The site on this cupin type-2 domain-containing protein, from unclassified candidate division NC10, poses a problem of mixed chemistry. Its loops and strands set nonpolar side chains among charges of both signs and exposed backbone, so a binder must cover greasy patches without leaving polar groups unpaired.

Target sequence: MIIHTSAIEGYEPPLPRKGILKYLVDPEKTGAKSFVMGFTSIEPGTGTVLAQHPEEEAYYLLRGRARAMVGGEVKEVGPGTVIFIPSNARHQIDSLGPEPLEFVWTTSPQPKRLAPKENWKKIPPA

Starting minibinder, 65 residues: MELNNYDDLNDEDRAFMKEFIKTRFQFFLDDPDQADPEAVEALFEEYDFYPDDPELRELYERLRQ

Predicted starting complex, target first:
């Protein structure tokens, strides 16, 4: 499957994060069985909750500046940064601005279920 | 999994969360033109889950005014 991200439905996740989440590669859309890939945009002055999960995760930063924490390591980072999140490592990321923070991420193995997006505001494809 | 219960956090996690919340408060205090009301309300909701802290309380009071 070859698809431009503009054709993919987005979601507004619940607070504290303000922005957009798109599932790019997932079981429902692509039939993928081993991993999930997504795109996230986070408005300046907001960020994620502190999170921890058994799935390994990696980010690749596309745009903006971030303050990221992984397993006790804290750094301010920008575009071109790779962030690896080992299994069960605590992690959090904030958008520092002035531009939105944008990154692709992947998790493996697939979580038993994706985030409960059914109650999130949908952002139609362009 | 989200770590939403501050009573279950260790001291290191609490310190990191405090620094992240301080950064969000300072972002809005330093640049009022970036102060989207919805984002500020989100920060206030997050602040309400955090145990009372004099430094965070000062930032909250400054931004609320």
């Amino acid at each position: 499957m070859i698809i431009h991200t503009s054709a993919i439905e987005g979601y507004e996740p619940p607070l504290p994060r303000k922005g957009i989440l798109k599932y790019l590669v997932d079981p429902e859309k692509t039939g993928a069985k081993s991993f999930v890939m997504g795109f996230t945009s986070i408005e300046p002055g907001t960020g994620t909750v502190l999170a921890q999960h058994p799935e390994e995760e990696a980010y690749y930063l596309l745009r903006g500046r971030a303050r990221a924490m992984v397993g006790g390591e804290v750094k301010e980072v920008g575009p071109g940064t790779v962030i690896f999140i080992p299994s069960n490592a605590r992690h959090q990321i904030d958008s520092l601005g002035p531009e939105p923070l944008e990154f692709v991420w992947t998790t493996s193995p697939q979580p038993k279920r994706l985030a409960p997006k059914e109650n999130w505001k949908k952002i139609p494809p362009a | 999994m989200e770590l939403n219960n501050y009573d279950d956090l260790n001291d290191e996690d609490r310190a990191f969360m405090k620094e992240f919340i301080k950064t969000r408060f300072q972002f809005f205090l330093d640049d009022p033109d970036q102060a989207d009301p919805e984002a500020v309300e989100a920060l206030f909701e997050e602040y309400d889950f955090y145990p009372d802290d004099p430094e965070l309380r000062e930032l909250y009071e400054r931004l609320r005014q």

All structures and binding outcomes here are computed rather than measured. Initially, the binder's N-terminal loop pairs with the backbone of target Leu50 and Gln52, its first helix crosses the strands bearing target Arg67 and Asp94, and its second helix meets target Leu15, Pro16 and Lys18. Each candidate derives from the parent sequence, the best design so far, and only candidates that improve on it are carried forward.

## Candidate 1: Met1Gln

In the model, Met1Gln leaves the binder about as sticky toward the target as before. Both residues make the same backbone hydrogen bond with target Gln52, which may explain why the side chain matters little.

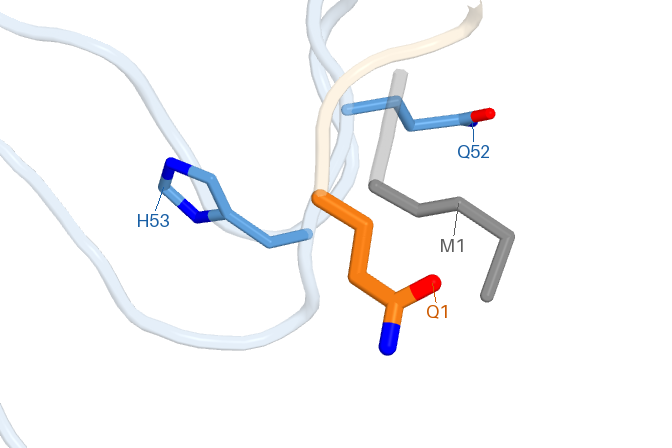
Met1Gln near target Gln52 and His53, with the old side chain gray, the new one orange and target residues blue. Only one of the repeated predictions is pictured each time, with dashes for its possible hydrogen bonds; a bond that most other predictions lack is treated as absent in the text.

## Candidate 2: Phe28Arg

The Phe28Arg variant brings no clear gain or loss in predicted binding. The first-helix phenylalanine rests against target Gly45, but the variant cannot be placed reliably, so contacts do not explain the result.

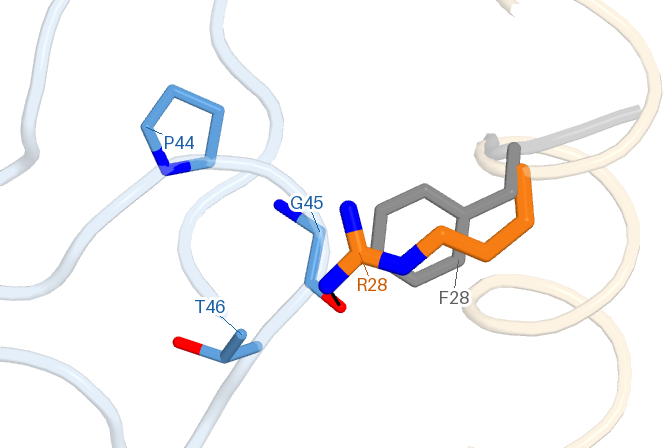
Phe28Arg beside target Pro44, Gly45 and Thr46.

## Candidate 3: Phe16Leu and Arg24Tyr

Evaluated together, Phe16Leu and Arg24Tyr hurt predicted binding. In the parent's first helix, Phe16 covers target Met69, Gly72 and Val74, while Arg24 forms a salt bridge with target Asp94 and a hydrogen bond to the target's Thr48 backbone. Leucine is smaller and tyrosine lacks the charge, so either could be responsible, and the variant's pose is uncertain.

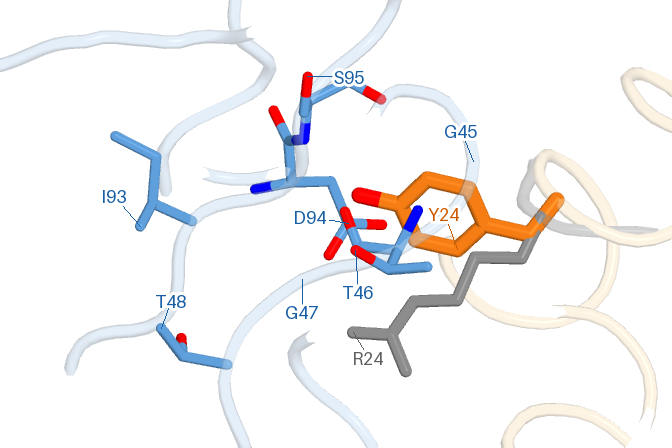
Arg24Tyr, laid onto the parent's pose, near target Gly47, Thr48 and Asp94.

## Candidate 4: Glu2Asp

If Glu2Asp is made, predicted binding stays about level. The shorter acid keeps this loop position's charge and its contact with target Val49, suggesting that the extra length is dispensable.

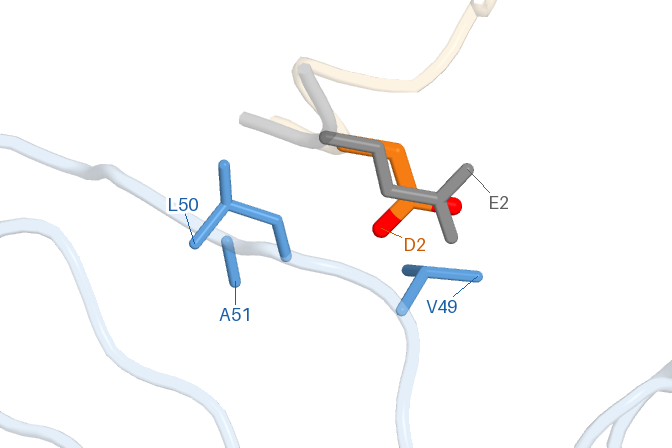
Glu2Asp beside target Val49, Leu50 and Ala51.

## Candidate 5: Phe20Ser and Ala39Lys

Carrying Phe20Ser and Ala39Lys, the design is predicted to bind far more strongly and becomes the parent sequence. In the first helix, Phe20 lies against target Arg67, Met69, Gln92 and Asp94, a mostly polar patch, where serine instead hydrogen-bonds to Gln92 and Asp94.

In the second helix, Ala39 only grazes target Thr46. Lysine reaches further, contacting target Lys18 and Thr46, forming a salt bridge with target Glu43 and hydrogen-bonding to the target's Pro44 backbone. Both changes plausibly satisfy polar groups, and their contributions cannot be separated.

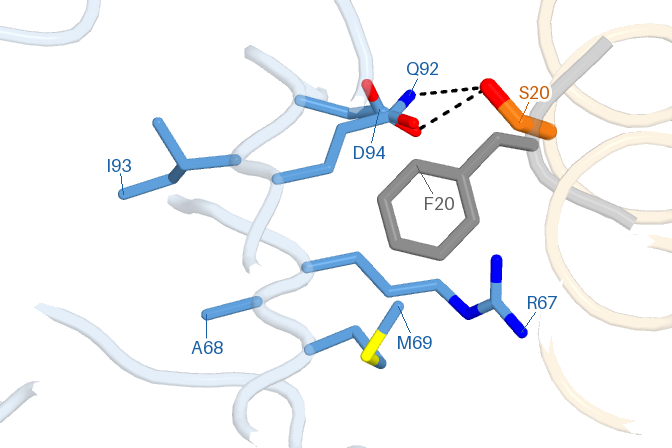
Phe20Ser facing target Arg67, Met69, Gln92 and Asp94.

## Candidate 6: Leu3Met and Lys39Glu

Leu3Met and Lys39Glu render the modelled binder far less sticky. Methionine retains leucine's loop contacts and adds target Ala51. Glutamate pairs with target Lys18 but gives up lysine's bonds to target Glu43 and Pro44. The charge reversal seems the likelier cause, although it is not tested alone.

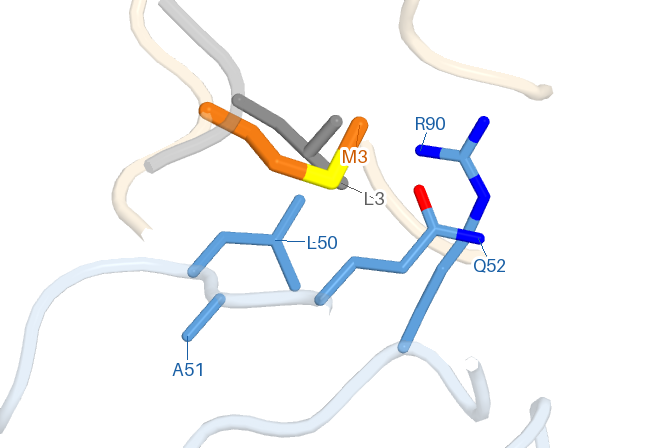
Leu3Met among target Leu50, Ala51, Gln52 and Arg90.

## Candidate 7: Met17Asn

The Met17Asn variant is predicted to bind worse and is dropped. Neither residue holds a consistent target contact here, so direct interactions offer no explanation. Asparagine's poorer fit to helices may unsettle the first helix; elsewhere, binder Leu3 loses contact with target Arg90.

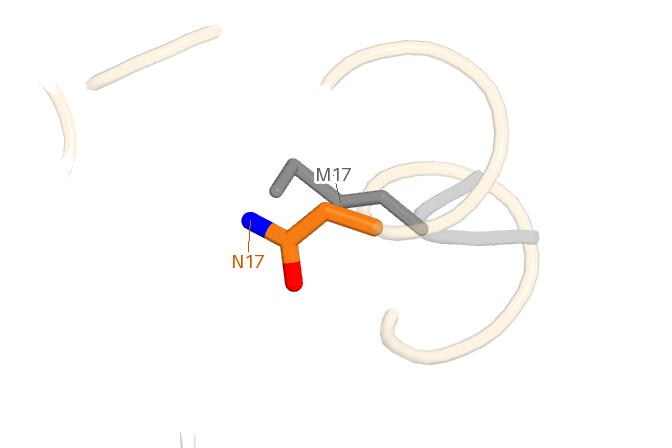
Met17Asn, with no target residue close enough to be drawn.

## Candidate 8: Glu12Lys and Arg24Leu

On evaluation, Glu12Lys with Arg24Leu greatly hurts predicted binding. In the first helix, Glu12 only brushes target Gly72, and lysine finds no lasting partner. Leu24 touches target Gly45 and Asp94 but cannot replace arginine's salt bridge. Leaving that acid unpaired is a plausible cost, though either change may contribute.

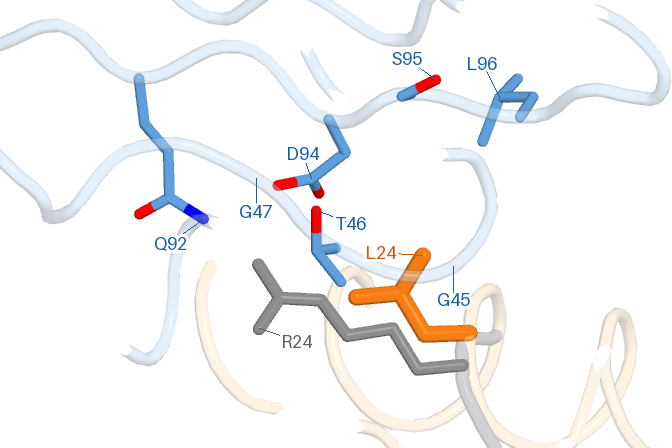
Arg24Leu near target Gly45, Thr46 and Asp94.

## Candidate 9: Asn4Ile

If Asn4Ile is introduced, predicted binding goes down. The loop asparagine has no persistent target contact, whereas isoleucine meets target Leu50. However, binder Met1 and Leu3 lose their backbone hydrogen bonds to the target, and binder Glu2 leaves target Val49. The new nonpolar contact apparently pulls the loop out of alignment.

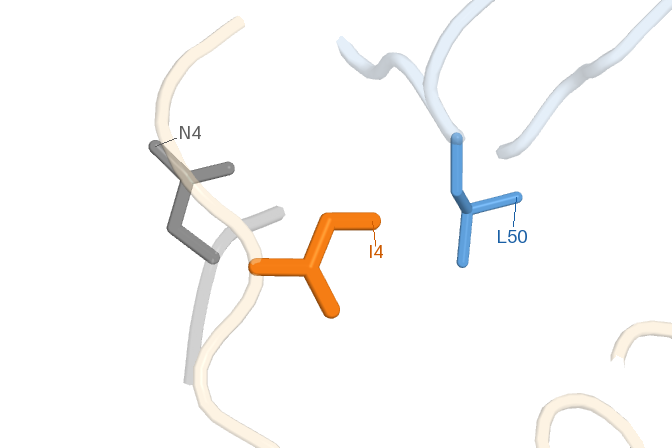
Asn4Ile beside target Leu50.

## Candidate 10: Phe16Arg and Glu19Ile

With Phe16Arg and Glu19Ile, the design is expected to bind far more weakly than the parent sequence. Phe16 contacts target Arg67, Met69, Val74 and Gln92; arginine keeps only Met69 and adds a hydrogen bond to the target's Gly71 backbone. Isoleucine loses glutamate's contact with target Arg67. Together they make the first helix more positive beside that arginine, which is probably unfavorable.

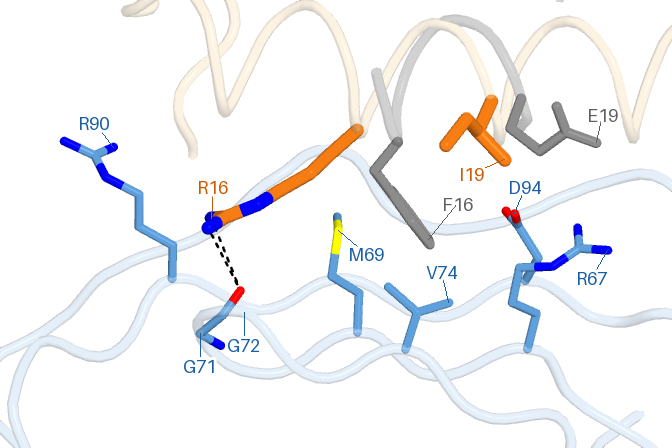
Phe16Arg and Glu19Ile near target Arg67, Met69, Gly71 and Val74.

## Candidate 11: Met1Ser and Asp13Pro

In the model, Met1Ser and Asp13Pro make the binder far less sticky. Ser1 loses the backbone bond to target Gln52. Pro13 still touches target Arg90 but lacks aspartate's salt bridge to it and its contact with target Leu50. Proline may also distort the first helix, so several causes are possible.

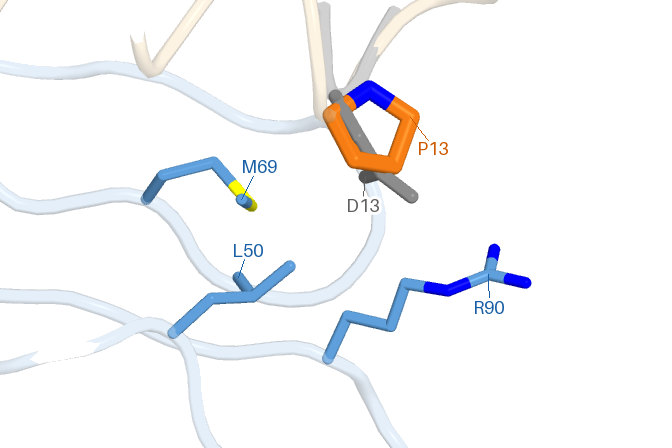
Asp13Pro near target Leu50, Met69 and Arg90.

## Candidate 12: Phe16Glu

The Phe16Glu variant is predicted to bind better and is kept as the parent sequence. Glutamate gives up the ring's contacts with target Val74 and Gln92, stays against target Met69 and forms a salt bridge with target Arg67. This single change suggests that complementary charge is worth more here than broad aromatic coverage.

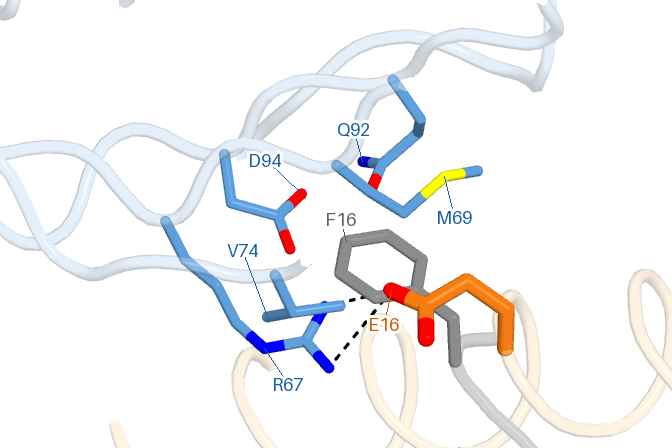
Phe16Glu facing target Arg67, Met69, Val74 and Gln92.

## Candidate 13: Tyr6Lys and Glu16Ser

Assessed jointly, Tyr6Lys and Glu16Ser hurt computed binding. Lysine loses the loop tyrosine's contact with target Val49. Serine, short and neutral, only skims target Arg67 and Met69. The outcome fits a useful salt bridge at binder position 16, but the tyrosine may matter too.

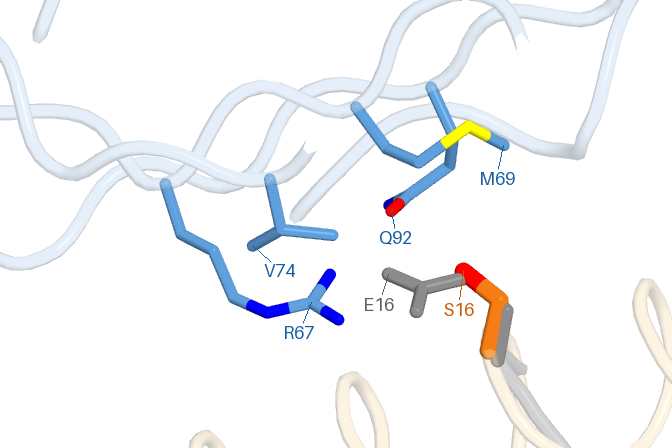
Glu16Ser near target Arg67 and Met69.

## Candidate 14: Asn4Ile with Glu16 present

If Asn4Ile is made in the current parent sequence, predicted binding falls sharply. Asparagine now touches target Val49, while isoleucine moves to target Leu50 and Ala51. The backbone bonds to target Leu50 and Gln52 disappear again, strengthening the inference that added packing cannot repay their loss.

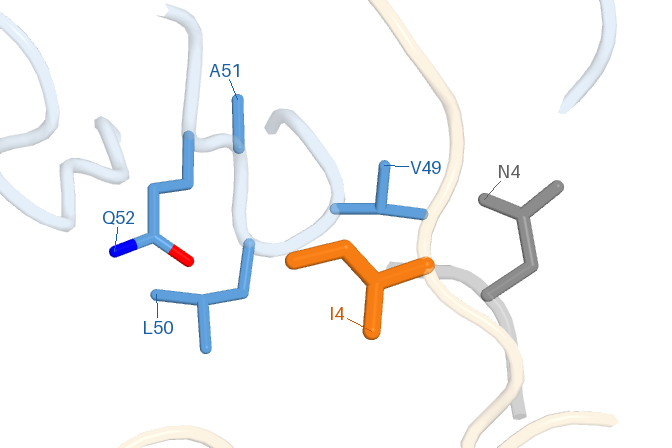
Asn4Ile alongside target Val49, Leu50, Ala51 and Gln52.

## Candidate 15: Met17Ile and Glu38Ile

Carrying Met17Ile and Glu38Ile, the design is predicted to be a far weaker binder. Met17 now reaches target Leu50 and Gln92, but the branched isoleucine reaches only Leu50. In the second helix, Ile38 stays against target Leu15 without glutamate's salt bridge to target Lys18. Either loss could contribute.

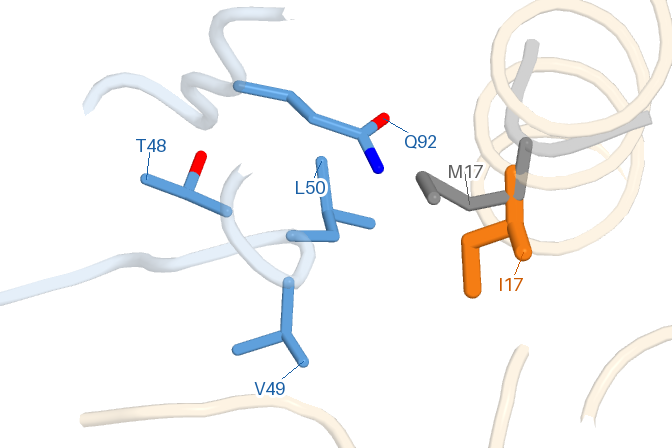
Met17Ile near target Leu50 and Gln92.

## Candidate 16: Ser20Asn and Gln34Phe

Ser20Asn and Gln34Phe leave the modelled binder far less sticky. In the parent, Ser20 hydrogen-bonds to target Gln92 and Asp94, and the loop residue Gln34 lightly touches target Pro44 and Pro98. Both replacements are larger and might crowd the interface, but without a dependable pose the cause remains open.

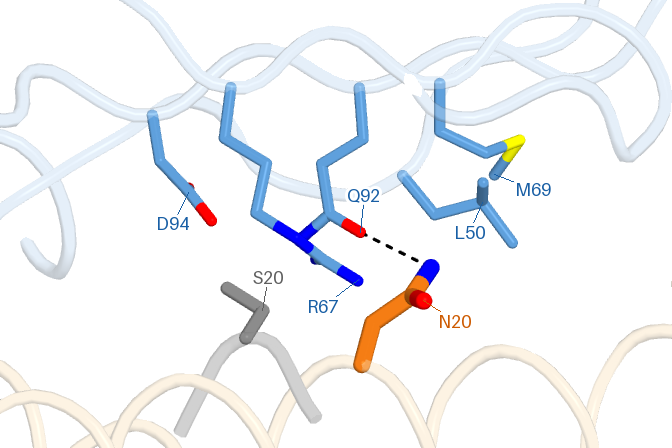
Ser20Asn near target Arg67, Met69, Gln92 and Asp94.

## Candidate 17: Leu3Phe and Asp13Leu

The variant with Leu3Phe and Asp13Leu is predicted to bind worse and is set aside. Phenylalanine preserves leucine's backbone bond and packing with target Leu50. Leu13 still meets target Leu50 and Arg90 but cannot form aspartate's salt bridge, and binder Glu16 also loses its bridge to target Arg67. The missing charge pairs are the likelier explanation, though neither change is isolated.

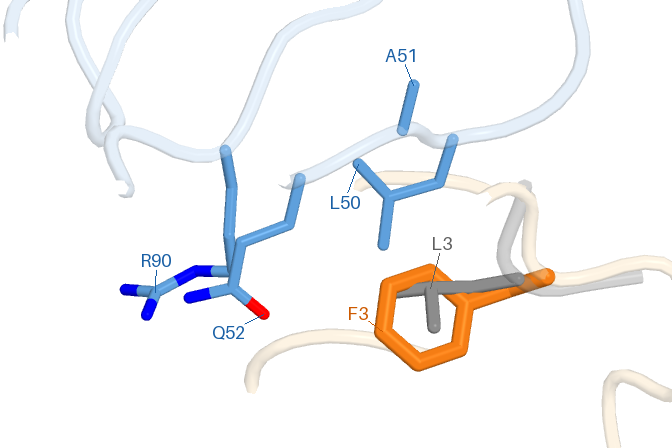
Leu3Phe near target Leu50, Gln52 and Arg90.

## Candidate 18: Ser20Val and Phe27Leu

Evaluated together, Ser20Val and Phe27Leu help predicted binding, and both are retained. Valine trades serine's hydrogen bonds for packing against target Gln92, so those bonds appear dispensable. Leucine keeps phenylalanine's contacts with target Pro44, Gly45 and Leu96. Binder Gln34 now settles against target Pro44 and hydrogen-bonds to the target's Pro98 backbone. The two first-helix changes may allow a closer fit, but neither can be credited alone.

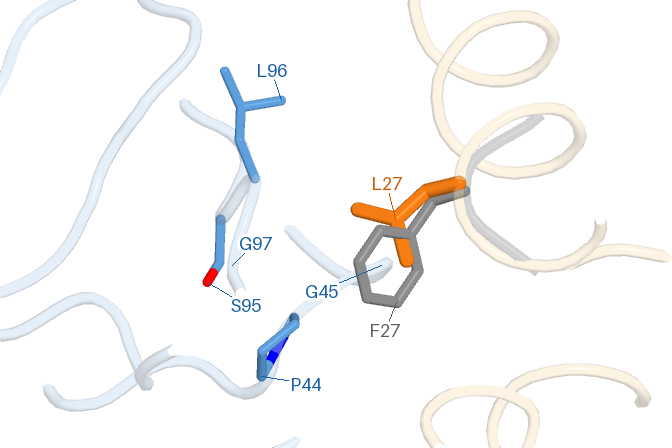
Phe27Leu beside target Pro44, Gly45 and Leu96.

## What the target wants

Candidate 18 is the best design overall. It carries Phe16Glu, Phe20Val, Phe27Leu and Ala39Lys relative to the start, has a confidently modelled interface and is predicted to bind far better.

Final sequence: MELNNYDDLNDEDRAEMKEVIKTRFQLFLDDPDQADPEKVEALFEEYDFYPDDPELRELYERLRQ

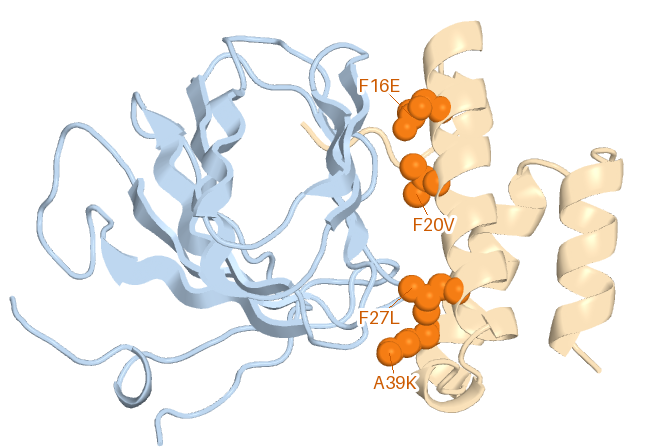
The final complex, with the target pale blue, the binder pale orange and side chains that differ from the start as orange spheres.

The predictions favor a binder that answers the target's charges: Asp13 for target Arg90, Glu16 for target Arg67, Arg24 for target Asp94, Asp36 and Glu38 for target Lys18, and Lys39 for target Glu43. Of these, only Glu16 is supported by a change made alone; the rest are inferred from paired changes or contacts.

They also favor a compact residue such as valine or serine at binder position 20, methionine at 17, and a nonpolar side chain such as leucine at 27. The N-terminal loop tolerates Met1Gln and Glu2Asp, and fares best with its backbone paired to target Leu50 and Gln52.

The predictions argue against isoleucine at binder position 4 and asparagine at 17. Less directly, they disfavor proline at 13, asparagine at 20, and neutralizing or reversing the paired charges.